# Changes to a nanobody against a bacterial ribonuclease P protein

## The target and the starting design

The target was the ribonuclease P protein component from Cytophagales, the protein partner of the RNA-based enzyme that trims precursor transfer RNAs. The sequence used may be one domain of it.

Target sequence: MSAYRLPKSGRLRGQKKIQELFKRGSSFYLQPFRVVFLKTTGTEAGHQVLFSVSKRDFKKATSRNRIKRLMKEAYRLNQNHISSLPELQIAYIYTAKEWPDFSLIQEKLIESFGRLKQYVEKS

The binder was a nanobody, a single antibody domain that reaches its target mainly through three loops, CDR1 to CDR3.

Starting design: QVQLQESGGGLVQPGGSLRLSCAASGSSIRNYVPGWYRQPPGKQREWVATISSRGTTLYADSVKGRFAISRDNAKNTVYLQMNDLKPEDTAVYYCNARGYGSNSWGQGTQVTVSS

Residues are numbered sequentially along each chain as shown, not by an antibody scheme. Every structure and every effect on binding described here was computed; none was measured.

In its modelled pose, the starting nanobody sat on a largely helical face of the target. From CDR1, V33 lay against the target's Q106 and I110. CDR2 gathered around the target's E107: S52 hydrogen-bonded to it, as did the backbones of S53 and R54. R54 also sat near the target's K108, a repulsive pairing of like charges. Next to this cluster, T50 hydrogen-bonded to the target's H81, and L58 covered H81 and I110. In CDR3, R98 and N103 lay against the target's L77, while Y100 reached L70 and F102. The framework contributed Y37 and W105, both at the target's Y4, and W47 at H81. Framework residue D61 sat near the target's E121, another pair of like charges.

Each mutant below is compared with the template, meaning the best design so far by predicted binding.

## L to D at position 58

L58, in CDR2, rested against the target's H81 and I110. The change replaced its nonpolar side chain with a short, negatively charged one. The result was a large predicted loss, and the template was kept. The model gave no reliable placement for this mutant, so its new contacts cannot be read. A likely reason is that a charged group is poorly suited to a spot where leucine had covered the nonpolar I110.

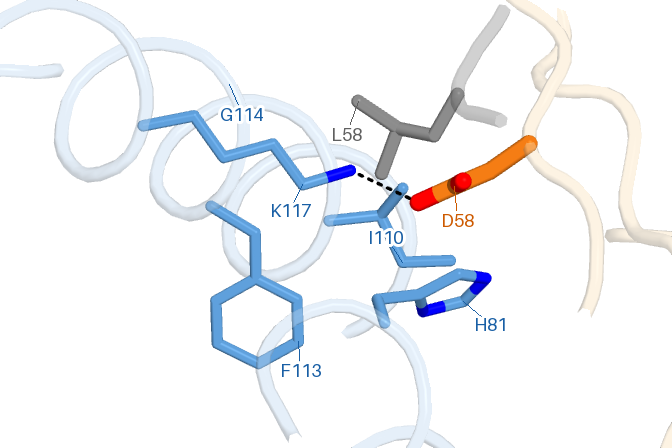
L to D at position 58, with the old side chain in gray, the new one in orange and the target's H81, I110, F113, G114 and K117 in blue. Throughout, dashed lines are the polar contacts of just the one model drawn; some don't hold up in repeat predictions, and the text doesn't count them.

## R to K at position 98

R98, in CDR3, lay against the target's L77 and hydrogen-bonded to N78, while its backbone hydrogen-bonded to Q106. Lysine keeps the positive charge on a slimmer side chain. This mutant showed a predicted gain and became the template. K98 still lay against L77 and kept the backbone bond to Q106, but the bond to N78 was gone. The listed contacts therefore do not explain the improvement.

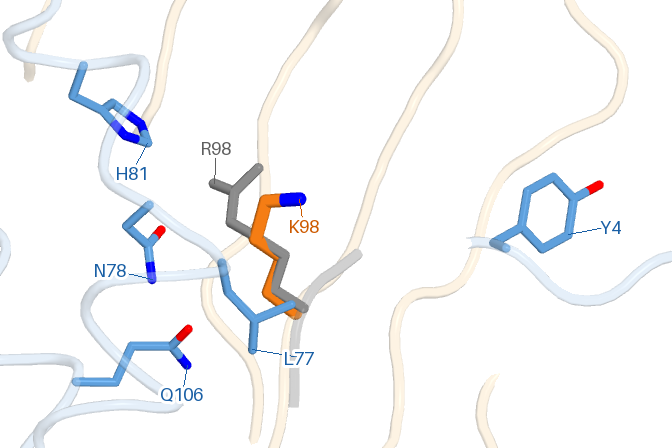
R to K at position 98, shown with the target's Y4, L77, N78, H81 and Q106.

## G to W at position 99

G99, next along CDR3, had no side chain to offer and only grazed the target's L77, F102 and Q106. The change put the largest aromatic side chain there. A predicted gain followed, and the mutant was carried forward as the template. W99 now lay against the target's F102 and S103. Elsewhere, S52 came to rest on I110, and R54 was no longer close to K108. The likely reason is the broad aromatic surface that tryptophan sets against F102.

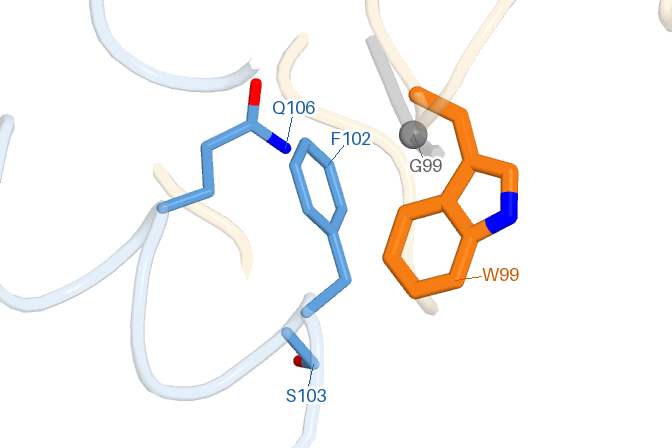
G to W at position 99, shown with the target's F102, S103 and Q106.

## N to S at position 103

N103, near the end of CDR3, rested against the target's L77. Serine is also polar but shorter. The mutant suffered a large predicted loss, so the template did not change. S103 held no steady contact with the target, and the whole pose shifted. W47 lost its hydrogen bond to H81, T56 lost its bond to E107, and R54 returned to the neighborhood of K108. The shorter side chain probably could not fill the place of asparagine beside L77.

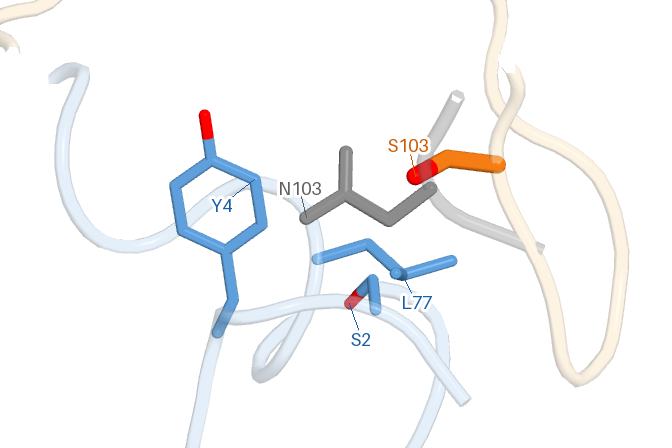
N to S at position 103, shown with the target's S2, Y4 and L77.

## S to G at position 102

S102, in CDR3, made only slight contact with the target's L77. The change removed its small polar side chain altogether. Again the predicted loss was large, and the template stayed in place. G102 itself still brushed L77, and E73 as well. The differences lay in its neighbors: K98 lost a side-chain hydrogen bond to the backbone of L77, and T56 lost its bond to E107. Contacts at position 102 do not account for the result, though these distant losses may have contributed.

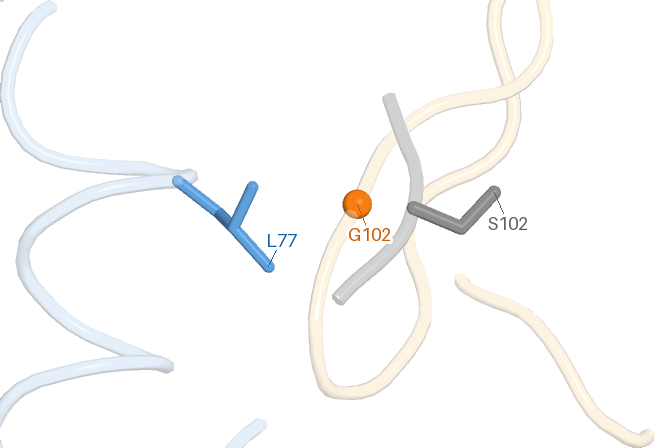
S to G at position 102, shown with the target's L77.

## R to K at position 54 with L to F at position 58

Two CDR2 residues changed together. R54 lay against the target's E107 and bonded to it through its backbone; L58 covered H81 and I110. Lysine kept the charge at position 54, and phenylalanine brought a bulkier, aromatic group to position 58. Together they gave a large predicted loss, and the template was retained. K54 still touched E107 but without the backbone bond. F58 moved off H81 and onto I110 and E111, and both S52 and T56 lost their hydrogen bonds to E107. The weakened grip on E107 is a plausible cause, but the two changes cannot be judged separately.

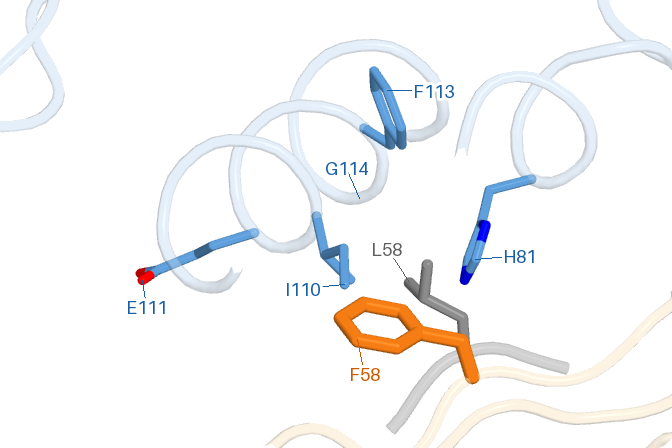
L to F at position 58, from the mutant that also carried R to K at position 54, shown with the target's H81, I110, E111, F113 and G114.

## S to T at position 52

S52, in CDR2, hydrogen-bonded to the target's E107 and rested against I110. Threonine keeps the hydroxyl group and adds a methyl group. The mutant showed a predicted loss and was not carried forward. T52 touched E107 and I110 but no longer hydrogen-bonded to E107, and the bonds from S53's backbone and from T56 to E107 were lost too. R54 gained a salt bridge with E107, which evidently did not compensate in the prediction. The added bulk may have disturbed this crowded cluster.

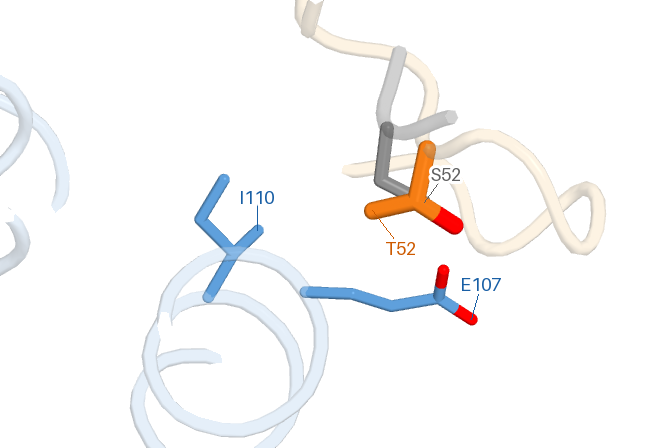
S to T at position 52, shown with the target's E107 and I110.

## Y to W at position 100

Y100, in CDR3, lay against the target's L70, E73 and F102. The change kept an aromatic side chain but made it larger and removed the hydroxyl group. A large predicted loss resulted, leaving the template as it was. No dependable pose emerged, so the mutant's contacts are unknown. Tryptophan may simply be too bulky for the space that tyrosine occupied.

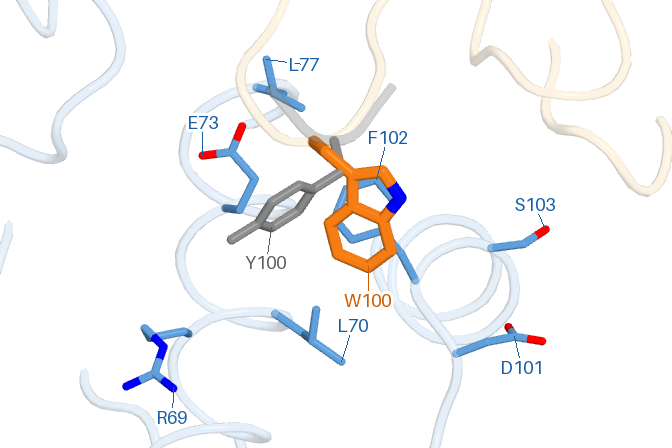
Y to W at position 100, with the mutant laid onto the earlier design's pose and the target's R69, L70, E73, L77, D101, F102 and S103 drawn.

## K to A at position 98

By now K98 rested against the target's L77, hydrogen-bonded to L77's backbone through its side chain, and bonded to Q106 through its own backbone. Alanine removed the charge and most of the length. This brought a large predicted loss, and the template stood. A98 still touched L77, but both hydrogen bonds were gone, along with one from Y37 to the target's N80. The short, nonpolar side chain could not replace lysine's polar contact.

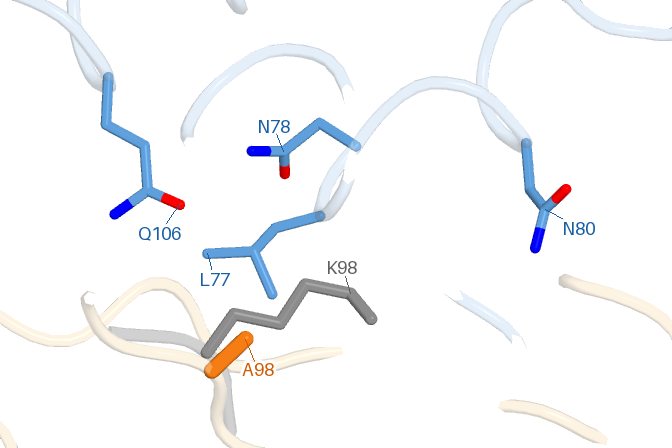
K to A at position 98, shown with the target's L77, N78, N80 and Q106.

## S to T at position 52 with L to A at position 58

Here threonine at position 52 was paired with alanine at position 58. S52 bonded to the target's E107 and rested against I110, while L58 covered H81 and I110. The pair produced a predicted loss, and the template was not replaced. T52 did keep a hydrogen bond to E107 this time, but S53 lost its bonds to that residue. A58 hardly reached H81 or I110, and V33 also lost contact with I110. Less nonpolar cover over I110 probably contributed, although the share of each change remains unknown.

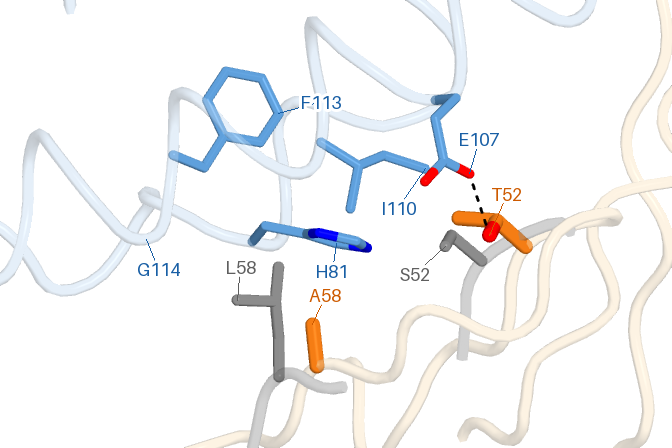
S to T at position 52 and L to A at position 58, shown with the target's H81, E107, I110, F113 and G114.

## T to V at position 56 with N to D at position 103

T56, in CDR2, hydrogen-bonded to the target's E107, and N103, in CDR3, lay against L77. Valine took away the hydroxyl group at position 56, and aspartate added a negative charge at position 103. Together they led to a predicted loss, with no change of template. V56 rested against E111 instead, and D103 turned to the target's Y4, where it formed a hydrogen bond. W99 lost its contact with F102, and S52 its contact with I110. The new bond to Y4 apparently did not offset these losses, which cannot be assigned to either change alone.

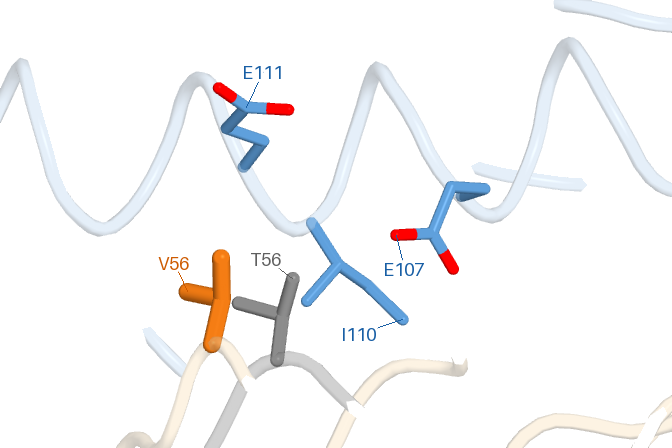
T to V at position 56, from the mutant that also carried N to D at position 103, shown with the target's E107, I110 and E111.

## L to S at position 58

L58 still covered the target's H81 and I110. Serine is small and polar, without a charge. The predicted loss was large, and the template remained. As with aspartate at this position, the model gave no trustworthy pose, so no new contacts can be described. Losing leucine's nonpolar bulk beside I110 is the likely reason.

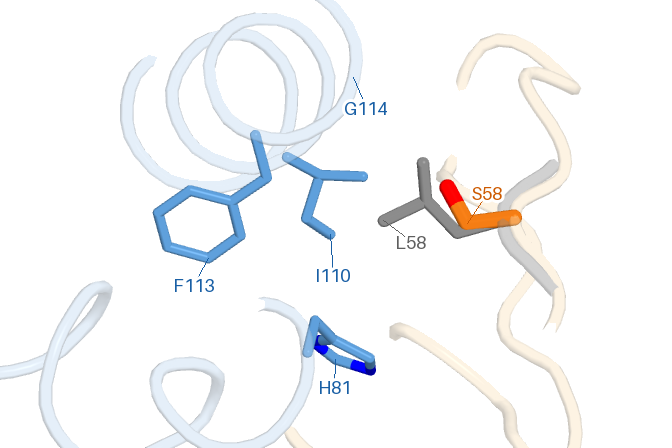
L to S at position 58, with the mutant laid onto the earlier design's pose and the target's H81, I110, F113 and G114 drawn.

## G to D at position 101

G101, in CDR3, hydrogen-bonded through its backbone to the target's E73. The change introduced a negatively charged side chain. It caused a large predicted loss, and the template was unchanged. The backbone bond disappeared, D101 sat close to the like-charged E73, and K98 lost its bond to the backbone of L77. Repulsion between the two acidic groups is the probable cause.

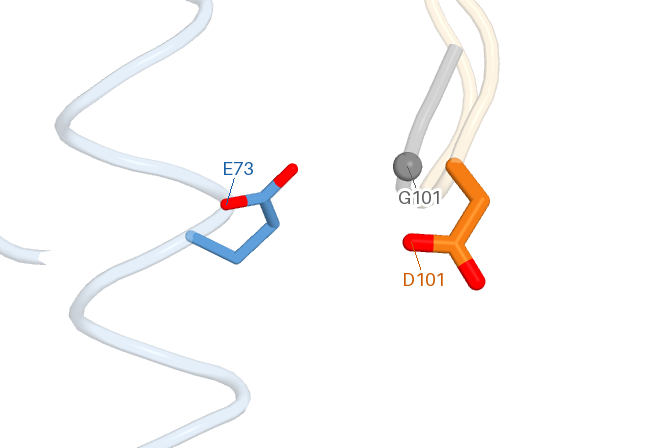
G to D at position 101, shown with the target's E73.

## Y to T at position 100

Y100 lay against the target's L70, E73 and F102. Threonine retains a hydroxyl group but has no aromatic ring and is much smaller. There was a predicted loss, and the mutant was set aside. T100 reached only F102. K98 lost its hydrogen bonds to L77's backbone and to Q106, and G101 lost its bond to E73. The smaller side chain probably left too little contact with the target.

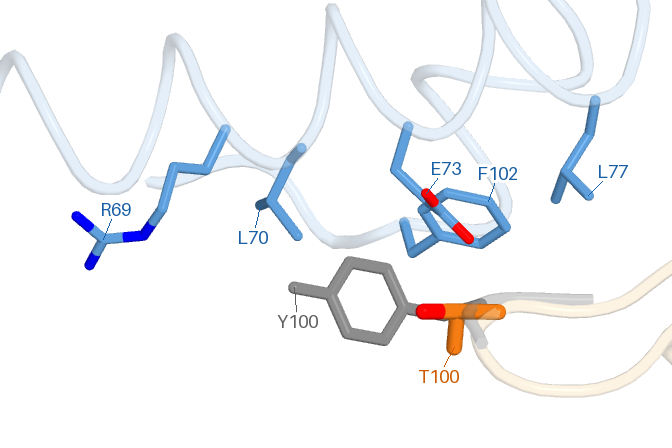
Y to T at position 100, shown with the target's R69, L70, E73, L77 and F102.

## Y to D at position 59

Y59, at the edge of CDR2, only skimmed the target's K117. The change exchanged a large aromatic side chain for a small acidic one. No meaningful predicted change resulted, and the template was kept. D59 touched K117 just as faintly. Its negative charge could in principle attract lysine, but it was probably too far away to matter.

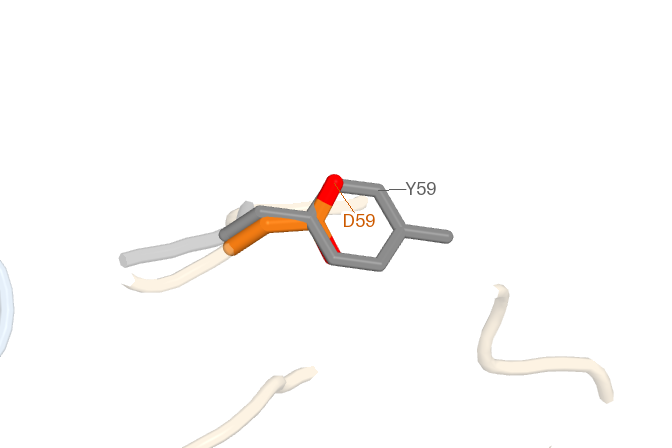
Y to D at position 59, where no target residue lies close enough to be drawn.

## P to M at position 34 with T to V at position 50

P34, in CDR1, had no steady contact with the target. T50, in CDR2, hydrogen-bonded to the target's H81 and lay against it. Methionine and valine took their places. The pair gave a predicted gain and became the template. M34 still made no steady contact, while V50 rested against H81 without the hydrogen bond. Y37 now bonded to H81 in place of W47, T56 touched I110, and L58 moved from H81 to F113. Closer nonpolar contact around I110 and F113 may have helped, but the two changes were not separated.

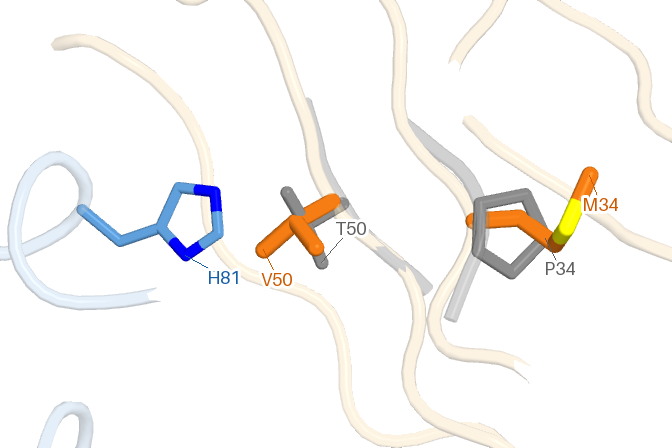
T to V at position 50 and P to M at position 34, shown with the target's H81.

## K to A at position 98 in the newer template

This change was now made alongside M34 and V50. K98 rested against the target's L77, and its backbone bonded to Q106. Alanine again meant a predicted loss, this time not a large one, and the template was kept. A98 stayed against L77 but lost the backbone bond to Q106, and the hydrogen bond to H81 passed from Y37 back to W47. As before, lysine's longer, charged side chain seems to suit this position better.

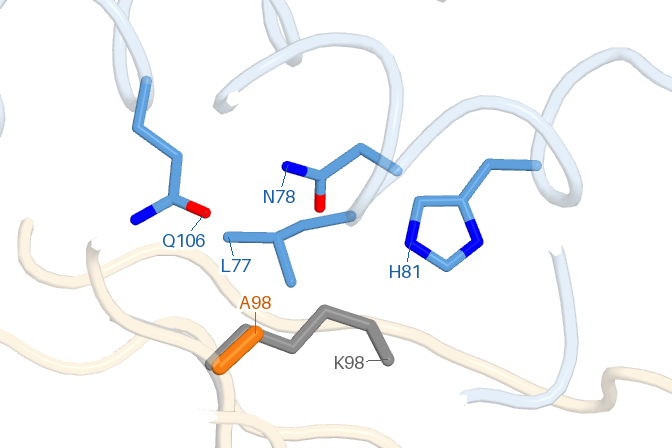
K to A at position 98 in the newer template, shown with the target's L77, N78, H81 and Q106.

## Y to R at position 100

Y100 continued to lie against the target's L70, E73 and F102. Arginine is long and positively charged, so it could pair with the acidic E73. Even so, the outcome was a predicted loss, and the template was not replaced. R100 touched the same three residues and formed a salt bridge with E73, while K64 formed another with the target's E121. The contacts do not explain the loss; the missing aromatic ring may have mattered more than the added charge pairs.

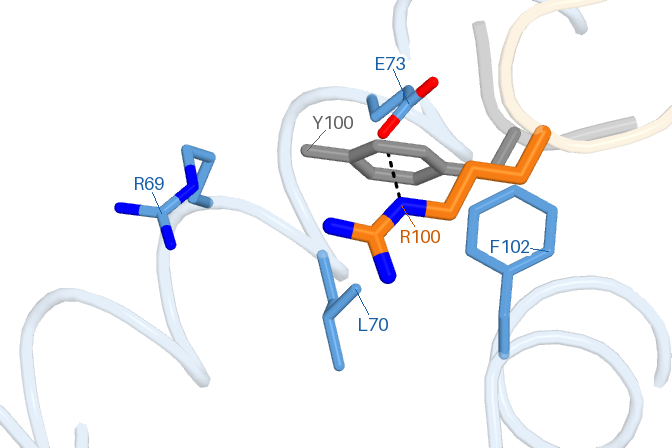
Y to R at position 100, shown with the target's R69, L70, E73 and F102.

## The final design

The best design overall was the template formed by M34 and V50 together with the earlier K98 and W99. Against the starting design, these four changes amounted to a large predicted gain, with a confidently modelled interface.

Final design: QVQLQESGGGLVQPGGSLRLSCAASGSSIRNYVMGWYRQPPGKQREWVAVISSRGTTLYADSVKGRFAISRDNAKNTVYLQMNDLKPEDTAVYYCNAKWYGSNSWGQGTQVTVSS

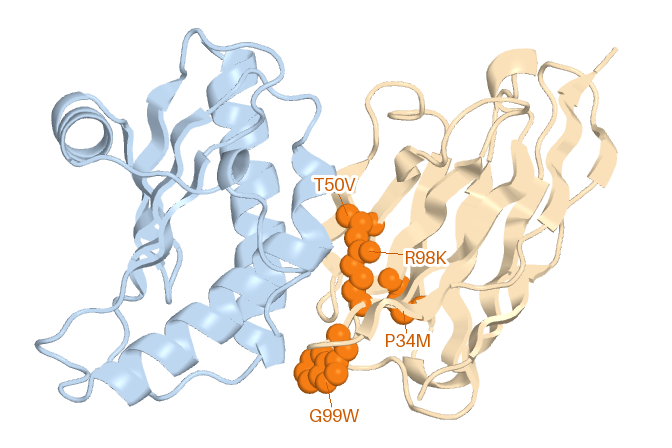
The whole final complex, with the target in pale blue, the binder in pale orange and the side chains that differ from the start as orange spheres.

## What this target wants from a binder

The predictions favor a CDR3 that covers the target's L70, L77 and F102. Position 100 should stay tyrosine: tryptophan, threonine and arginine each brought a predicted loss, so neither an aromatic ring nor a charge pair was enough by itself. Tryptophan suits position 99, where it lies against F102 and S103. Position 98 favors lysine, which was predicted to be better than arginine in one template and better than alanine in two.

The rest of CDR3 tolerated little. Asparagine is favored over serine at position 103, serine over glycine at 102, and glycine over aspartate at 101, where a negative charge meets the target's E73.

In CDR2, position 58 needs leucine's nonpolar bulk near I110 and F113. Aspartate and serine each gave large predicted losses there, while phenylalanine and alanine were tried only alongside other changes. Serine is favored at position 52, within the hydrogen-bonding cluster around E107. Threonine at position 56 and arginine at position 54 belong to the same cluster, but neither was tested alone. Valine at position 50 and methionine at 34 are favored only as a pair.

The features to avoid are acidic groups facing E73, polar or charged replacements for L58, and added bulk in the E107 cluster. Position 59, at the edge, appears free to vary, at least to aspartate. New hydrogen bonds or salt bridges are no guarantee of improvement: several mutants gained one and were still predicted to bind less well.